# A helical minibinder on a Bacillales N-acetyltransferase

The starting design was an 84-residue minibinder, two helices preceded by a short loop, set against an N-acetyltransferase from Bacillales. None of these binders was made or assayed; the structures and binding effects are all predictions.

Target sequence: MEIKIIPPQDVKEISIYLEKMNTKSSSHIGFCGEQNEEIYDSLMNDFSDLELGDSFLVVYDQSNIVGAIGLDIDLDGEYADIWGPFVTDDNIDVAQALWNKAILKIPQEVKSCSFFINKDNLFVKEFVMQNNAQYSGTDLVLHITRSIFTKEAITTSEKIDKEYYDSFVSLHDEIFPKTYFNSHSILNRLNSRNDLLIIKGNESKIKGYVYIEAKPEHKEGNIEYIAVSTEFRGQGVGKMLIIGALKKLFSYPSIDEITICVSCENEAAINLYKSVGFKEKYVLDSYDLTVNN

Starting binder: RRNFGGSMKAWKIFRKMEHVEGVMERVAEEREEVEGALEAIERYGFAPPFRVERLKERLEELEEAYPRLERRLKELEEELEELQ

Backbone model:
């Protein structure tokens, strides 16, 4: 068994390999995409702060790809998100050899490497444990498909109008004070695809809202924010908001699945999504490995 | 910490933003420590010249890092907006 561990010789070829590995839960890594076209775009368009050839290694057996590892380096963040190690035959010695070469490419500025591993990917879990990585959290990816979603579900949610903007601003800023999309940004983003649904209370006050973005050309629909006012919790408001969001998103024929990533610690949100019919698609464990210490 | 999830693409960007914010926090903390040490030396007047020079160099490094990190965070925010 003579293998070469070198940078990718053909980015399209490695993208196809990664798609094959990442669509199986037993080899799935949360950072990597599941479609070769998406993976190719990621690799060709600012995959890392370093050049791709300095950020990616492929294991070749003759001309066949049998393993890979990617280093998505962020110099300012002082970290790297690790794509892999992917190893076709689950050979731990190949994974370790791949890592030993990859670590030599990590700049001195990088202090940690992050792994985001499907719970069924026992191979990479063994690898990170062997290298003394530290568990740092678990996220769930929940999903619901068009075929499972009940079209007859009833919702009292409706599109926001300007009378309720101030109430939305107050609630969003209270619940999400340090978020990347503040209330002003959300209102400026509203259009035919980006929608803000509310459940009305009295006197221009909302009980809660959900903000959604649809990209039917990419077969994607996203629930970006959901919040229920503390004084209206326990009244089914959150469930009504999610149903409204799903009705809107599934109104686009090309959108067949809605996914959401949520911390495992957010039991209330998880139970809420499951009550509408969401199911676990992936469970992703995070590990951090200190480097250049 | 994020309470509500989003798409996996957005979730990955959030992780990057958290890392950059963590670095910014460490830079701000160390800057305060270095400034405090330099103020103490100025007020009480004793430290080896090499230590003072080292502290001033470190302060310059920390002061230069913060605007760079703010720009990086803004870039990540823009990526999030373009993604959505």
């Amino acid at each position: 068994m003579e293998i070469k561990i070198i940078p990718p010789q053909d980015v399209k070829e490695i993208s196809i390999y990664l798609e094959k590995m990442n669509t199986k839960s037993s080899s799935h890594i949360g950072f990597c995409g599941e479609q070769n076209e998406e993976i190719y775009d990621s690799l060709m368009n600012d995959f890392s702060d370093l050049e791709l050839g300095d950020s990616f290694l492929v294991v070749y057996d003759q001309s066949n790809i049998v393993g890979a590892i990617g280093l998505d380096i962020d110099l300012d963040g002082e970290y790297a998100d690790i794509w892999g190690p992917f190893v076709t035959d689950d050979n731990i010695d190949v994974a370790q050899a791949l890592w030993n070469k990859a670590i030599l490419k990590i700049p001195q500025e990088v202090k940690s490497c992050s792994f985001f591993i499907n719970k069924d990917n026992l191979f990479v879990k063994e690898f990170v444990m062997q290298n003394n990585a530290q568990y740092s959290g678990t996220d769930l990816v929940l999903h619901i498909t068009r075929s499972i979603f009940t079209k007859e579900a009833i919702t009292t949610s409706e599109k926001i109008d300007k009378e309720y903007y101030d109430s939305f601003v107050s609630l969003h800023d209270e619940i999400f004070p340090k978020t990347y999309f503040n209330s002003h940004s959300i209102l400026n983003r509203l259009n035919s695809r980006n929608d803000l649904l509310i459940i009305k209370g009295n006197e221009s006050k909302i009980k809660g809202y959900v903000y959604i973005e649809a990209k039917p050309e990419h077969k994607e629909g996203n629930i970006e924010y959901i919040a229920v006012s503390t004084e209206f919790r326990g009244q089914g408001v959150g469930k009504m908001l999610i149903i409204g969001a799903l009705k809107k998103l599934f109104s686009y024929p090309s959108i067949d699945e809605i996914t959401i990533c949520v911390s495992c610690e957010n039991e209330a949100a998880i139970n809420l999504y499951k009550s509408v019919g969401f199911k676990e698609k992936y469970v992703l464990d995070s590990y951090d490995l200190t480097v250049n210490n | 910490r994020r309470n509500f999830g989003g798409s996996m693409k957005a979730w990955k960007i959030f992780r990057k933003m958290e890392h950059v914010e963590g670095v910014m926090e460490r830079v701000a903390e160390e800057r305060e420590e270095v400034e405090g040490a330099l103020e103490a030396i100025e007020r009480y007047g004793f430290a080896p010249p090499f230590r003072v020079e080292r502290l001033k160099e470190r302060l310059e490094e920390l002061e230069e890092a913060y605007p760079r990190l703010e720009r990086r965070l803004k870039e990540l925010e823009e990526e999030l907006e373009e993604l959505q």

The binder's N-terminal loop lay along a target strand, with G6 making a backbone hydrogen bond to target C261. The first helix laid M8, W11, K12 and R15 over the patch around target F31 and F116, then ran on toward target E78 and Y79. The second helix brought arginines to target D74 and D76 and ended beside target Y180 and F181. Each mutant below was made from, and compared with, the best design at that point, called the parent.

## The helical faces and the C-terminus

With K16V, the binder's predicted hold on the target was essentially unchanged, and the parent stayed. In the first helix, K16 had formed a salt bridge with target D72 and leaned on target Y79, whereas valine only grazed the surface. Binder K12 took over the bridge, which may be why the loss was tolerated.

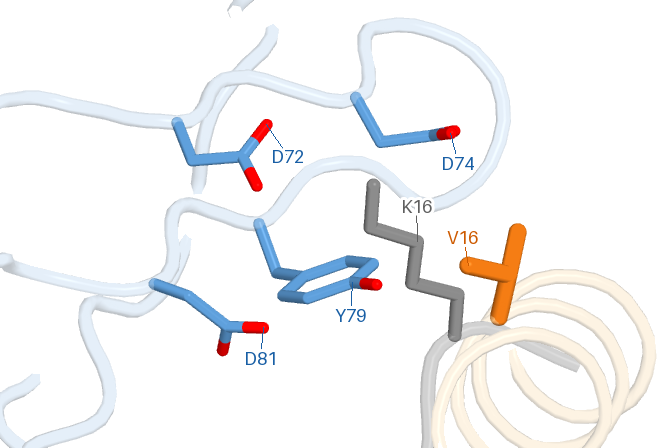
K16V beside target D72, D74 and Y79, with the old side chain gray, the new one orange and target residues blue. These views use one predicted model apiece and draw its polar contacts as dashes; only those that persist from model to model count as bonds in the text.

The predicted effect of F14Y with R15Y was weaker binding, so neither was kept. These first-helix residues had rested on target Y180 and F31, respectively. The mutant could not be placed reliably on the target, leaving no new contacts to explain the result.

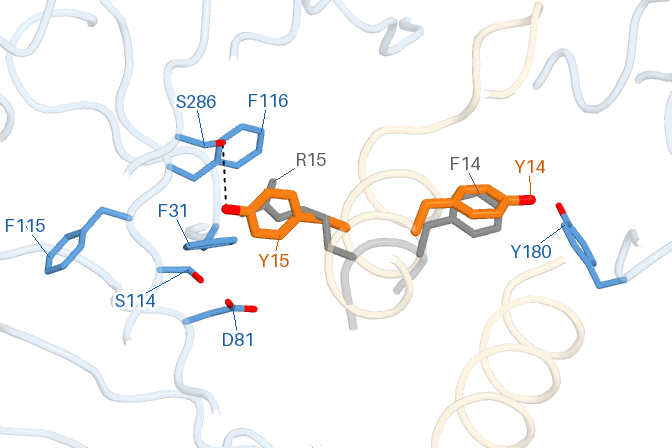
F14Y and R15Y near target F31, F116 and Y180.

L80Q and Q84S, at the binder's C-terminal end, were together computed to be neutral for binding and were not retained. Glutamine still lay against target Y180, but the short serine gave up the hydrogen bonds Q84 had made to target Y180 and E224. The binder shifted, losing its backbone bond to target C261 while K12 gained a salt bridge to target D72. The contacts did not explain why these losses cost so little.

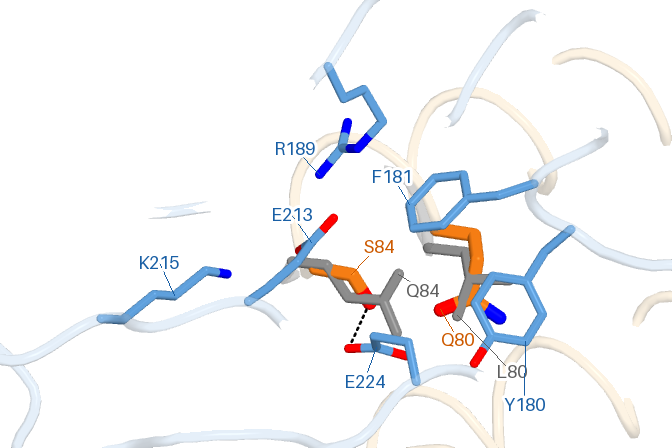
L80Q and Q84S among target Y180, F181, K215 and E224.

## The N-terminal loop along the target strand

Provided G5Q was present, the binder's hold was expected to tighten, and this mutant became the parent. Glycine had only skimmed the strands around target I260. Glutamine reached far enough to pack against I260 and hydrogen bond to target Y273, on a nearby helix. This mutation came alone, so the gain belonged to it, probably because the side chain filled unused space and found a partner for its amide.

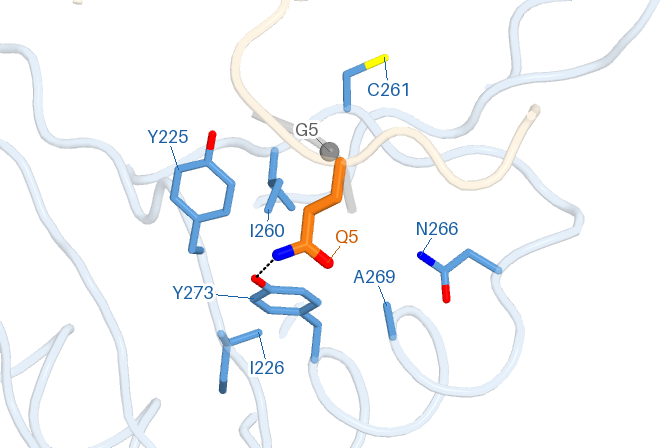
G5Q among target I226, I260, C261 and Y273.

With G6I and E82D, the modelled grip loosened, and both were dropped. Isoleucine preserved the loop's backbone bond to target C261 without adding any packing. In the second helix, aspartate lost the glancing contact that E82 had with target K215. Neither small difference clearly accounted for the decline.

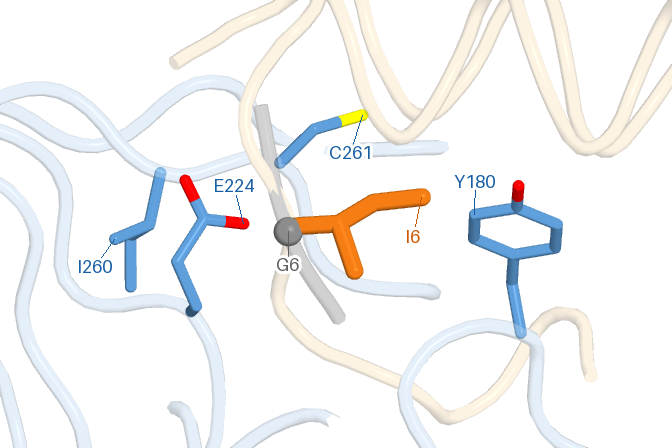
G6I beside target Y180, E224, I260 and C261.

The predicted effect of S7N with L80F was that binding weakened, and the parent stood. S7, in the loop, had just brushed target N222, while L80 had sat against target Y180. Both replacements were bulkier, but without a trustworthy model of the complex, crowding was only a guess.

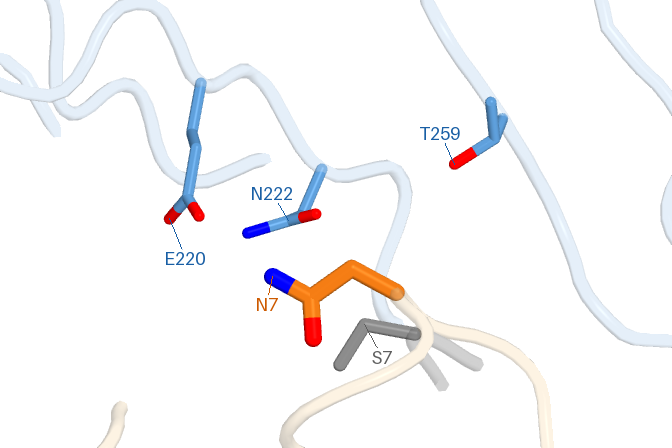
S7N near target E220, N222 and T259.

## The acidic patch and the strand edge

H19R with E77Y was computed to favor binding, and both passed into the new parent. In the first helix, arginine kept the histidine's contact with target Y79 and added a salt bridge to target D81 and a hydrogen bond to target S114, as suits a long, positively charged side chain. In the second helix, E77 had lacked a stable partner, whereas tyrosine met target F181. Either mutation could have supplied the gain.

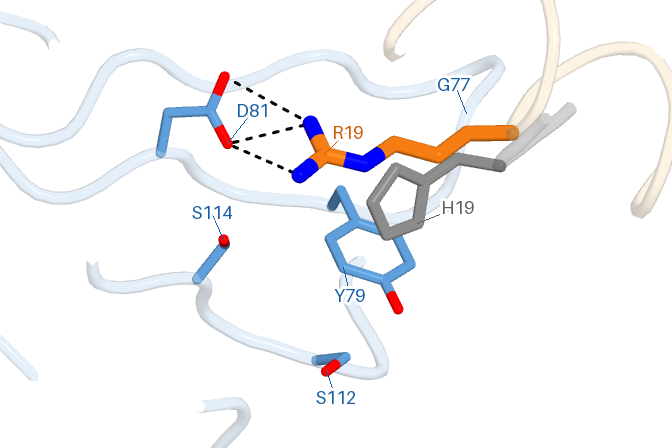
H19R with target Y79, D81 and S114.

When R1H, F4L and R72Q were present, the hold was predicted to loosen sharply, and none was kept. Histidine lost a faint contact with target S136. F4 had rested on target Y180 in this parent, but leucine merely skirted target C261 and V262. In the second helix, glutamine stayed against target D76 but lacked the charge for a salt bridge to target D74. Lost aromatic packing and lost charge pairing were both plausible causes.

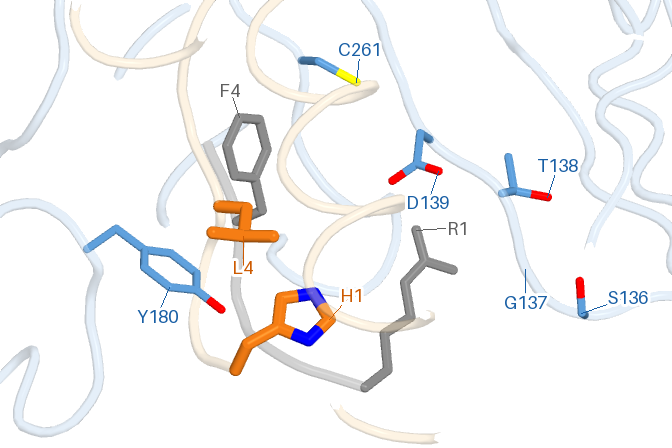
F4L and R1H near target S136, Y180 and C261.

With Q5R and K16R, the computed hold slackened, so the parent was unchanged. Arginine at 16 preserved the salt bridge to target D72. Arginine at 5 still lay along target I260 and V262, but traded the hydrogen bond to target Y273 for one to the backbone of target I226. A charge may have been unwelcome in that largely nonpolar site, although K16R could also have contributed.

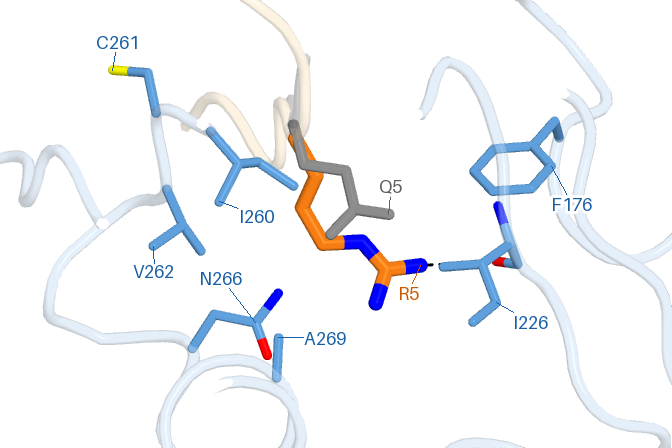
Q5R among target I226, I260 and V262.

The computed effect of Q5N with R72F was much weaker binding, and the pair was discarded. No dependable arrangement of the complex emerged. On chemical grounds, asparagine may have been too short to reach target Y273, and phenylalanine offered no charge to target D74.

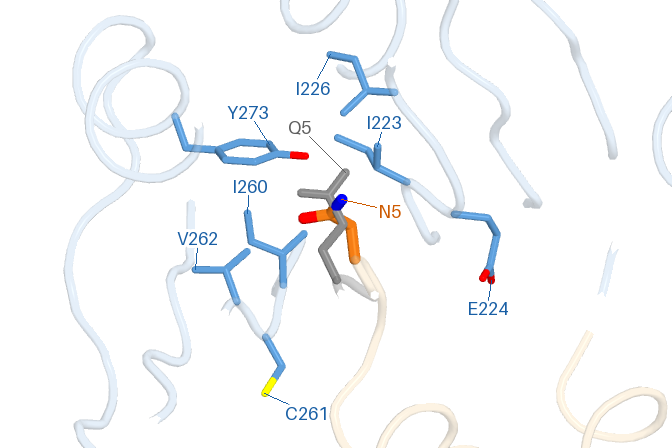
Q5N near target I260, V262 and Y273.

## The first helix and its flanking contacts

F4L, M8W and R72K together were modelled as unfavorable for binding and were not carried forward. M8 had packed against target F116; the larger tryptophan settled on target F31 instead. The binder moved, losing the G6 backbone bond to target C261 and the K9 salt bridge to target E220. Leucine again left target Y180, and lysine, despite its charge, did not bridge to target D74, hinting that arginine's reach mattered.

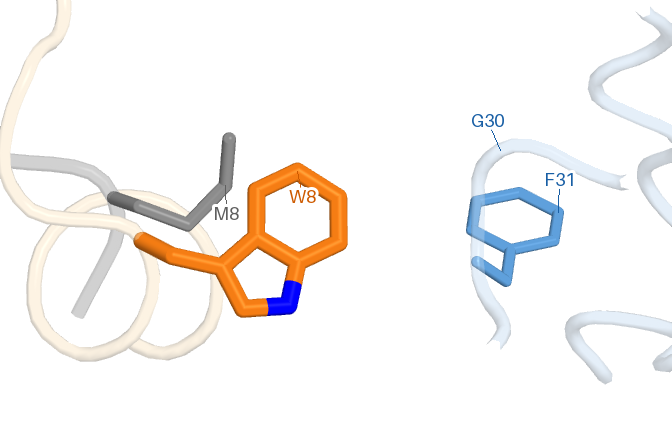
M8W beside target G30 and F31, with the old binder laid onto the new pose.

Given N3H and V23I, the binder's hold was expected to loosen greatly, and the parent remained. Histidine lost the loop's slight contact with target N266, isoleucine covered target G77 and E78 as valine had, and binder W11 came off target F31. These modest changes did not explain so large a drop.

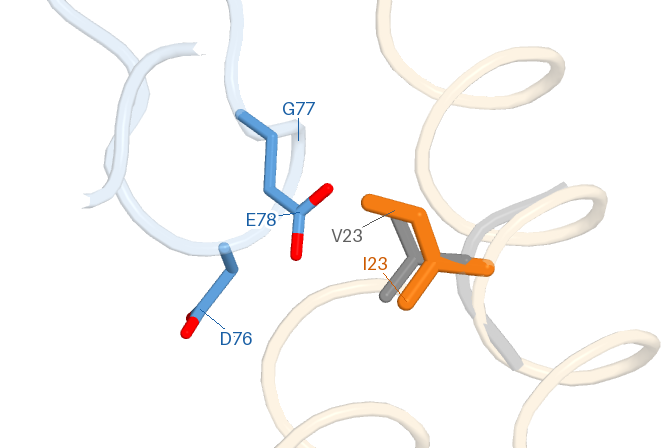
V23I against target D76, G77 and E78.

With N3P and W11R, the predicted hold tightened, and this mutant became the parent. W11 had spread across target F31, F116, D139 and C261. Arginine kept the C261 contact and formed a salt bridge with D139, arguably a better match for a carboxylate than an indole ring. Proline scarcely met the target but may have stiffened the loop, where binder R2 gained a hydrogen bond to the backbone of target K178 and the F4 backbone gained one to target S263.

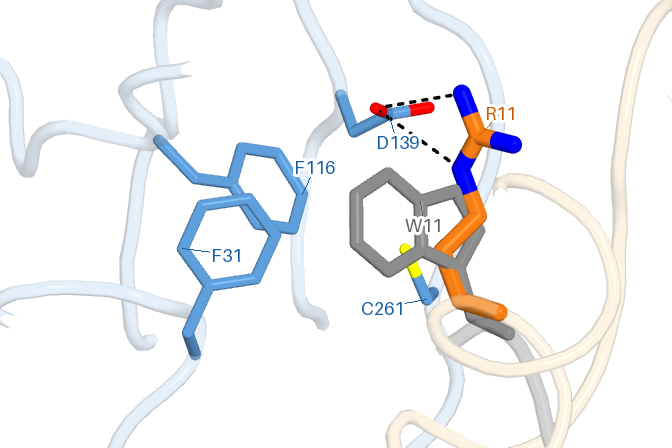
W11R among target F31, F116, D139 and C261.

The expected effect of Q5F with R11W was weaker binding, and neither was adopted. Phenylalanine nestled among target I226, I260, V262 and Y273 but could not make glutamine's hydrogen bond. Tryptophan recovered its aromatic neighbors at the expense of the salt bridge to target D139, and binder M8 left target V141 and C261. The added nonpolar surface apparently did not repay these losses.

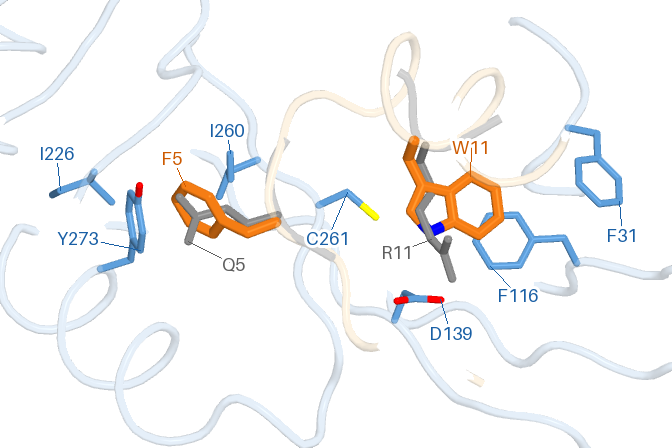
Q5F and R11W with target F116, D139, I260 and Y273.

G6Y with R19H came out neutral for predicted binding, so the parent was kept. Tyrosine maintained the backbone bond to target C261 and also packed against that residue, while the loop exchanged its bonds to target K178 and S263 for other contacts. Histidine gave up the links to target D81 and S114. Either gains offset losses, or R19 mattered less than its contacts suggested.

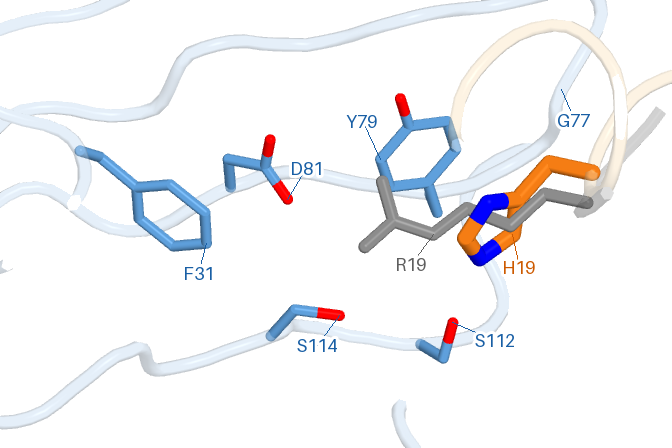
R19H beside target G77, Y79, D81 and S114.

## The aromatic patches and their charged rims

Provided R1K, K12I and R15M were present, the hold was computed to tighten, and all three entered the parent. Residue 1 remained peripheral. In the first helix, isoleucine and methionine kept the packing on target F31, and methionine on target F116 too, while shedding hydrogen bonds to the F31 backbone and to target S114 and S286. Nonpolar side chains may have suited this aromatic patch because they cost less to remove from water. Binder K9 also gained a salt bridge to target E38.

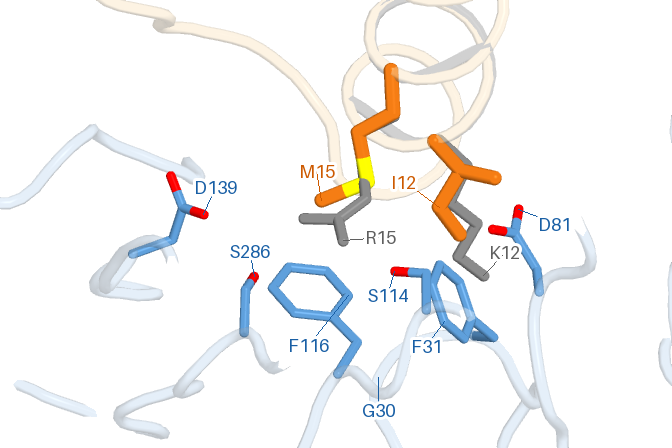
K12I and R15M over target F31, S114, F116 and S286.

With K9Y, V23R and Q84W, the modelled hold loosened severely, and the mutant was set aside. Tyrosine lost the salt bridges from K9 to target E38 and E220 and found no lasting partner. Arginine paired with target E78, and the terminal tryptophan spread over target F181, R189, E213 and K215, but binder M8 slipped off target G30 and C261. Losing the K9 charge was a plausible cause, though it was never tested alone.

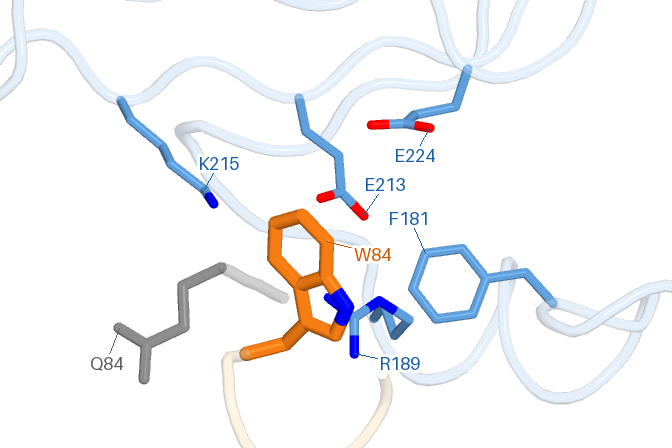
Q84W among target F181, R189, E213 and K215, with the old binder laid onto the new pose.

## The interface as a whole

The best design carried R1K, N3P, G5Q, W11R, K12I, R15M, H19R and E77Y. It was predicted to bind far better than the starting design, with a confidently modelled interface.

Final binder: KRPFQGSMKARIIFMKMERVEGVMERVAEEREEVEGALEAIERYGFAPPFRVERLKERLEELEEAYPRLERRLKELYEELEELQ

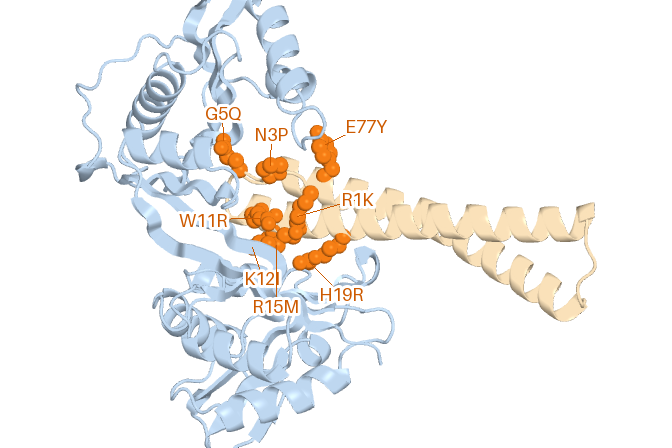
The final complex, with the target pale blue, the binder pale orange and side chains that differ from the start as orange spheres.

The predictions favored a binder loop bonded through its backbone, at positions 4 and 6, to target S263 and C261, with glutamine at 5 reaching target Y273. That glutamine was the only gain traced to a single mutation. Along the first helix, they favored medium-sized nonpolar side chains at 8, 12 and 15 over target F31 and F116, bordered by positive charges: K9 for target E38 and E220, R11 for target D139 and, less certainly, R19 for target D81. In the second helix, they favored arginine at 72 facing target D74 and D76, and tyrosine at 77 beside the target's Y180 loop. Binder positions 16 and 84 appeared more forgiving.

The changes to avoid, all inferred from combined mutations, were replacing Q5 or R72, shrinking F4 to leucine, putting large aromatics at 8 or 15, and removing the charge at 9. Extra packing did not improve predicted binding when well-placed hydrogen bonds and salt bridges were lost along with it.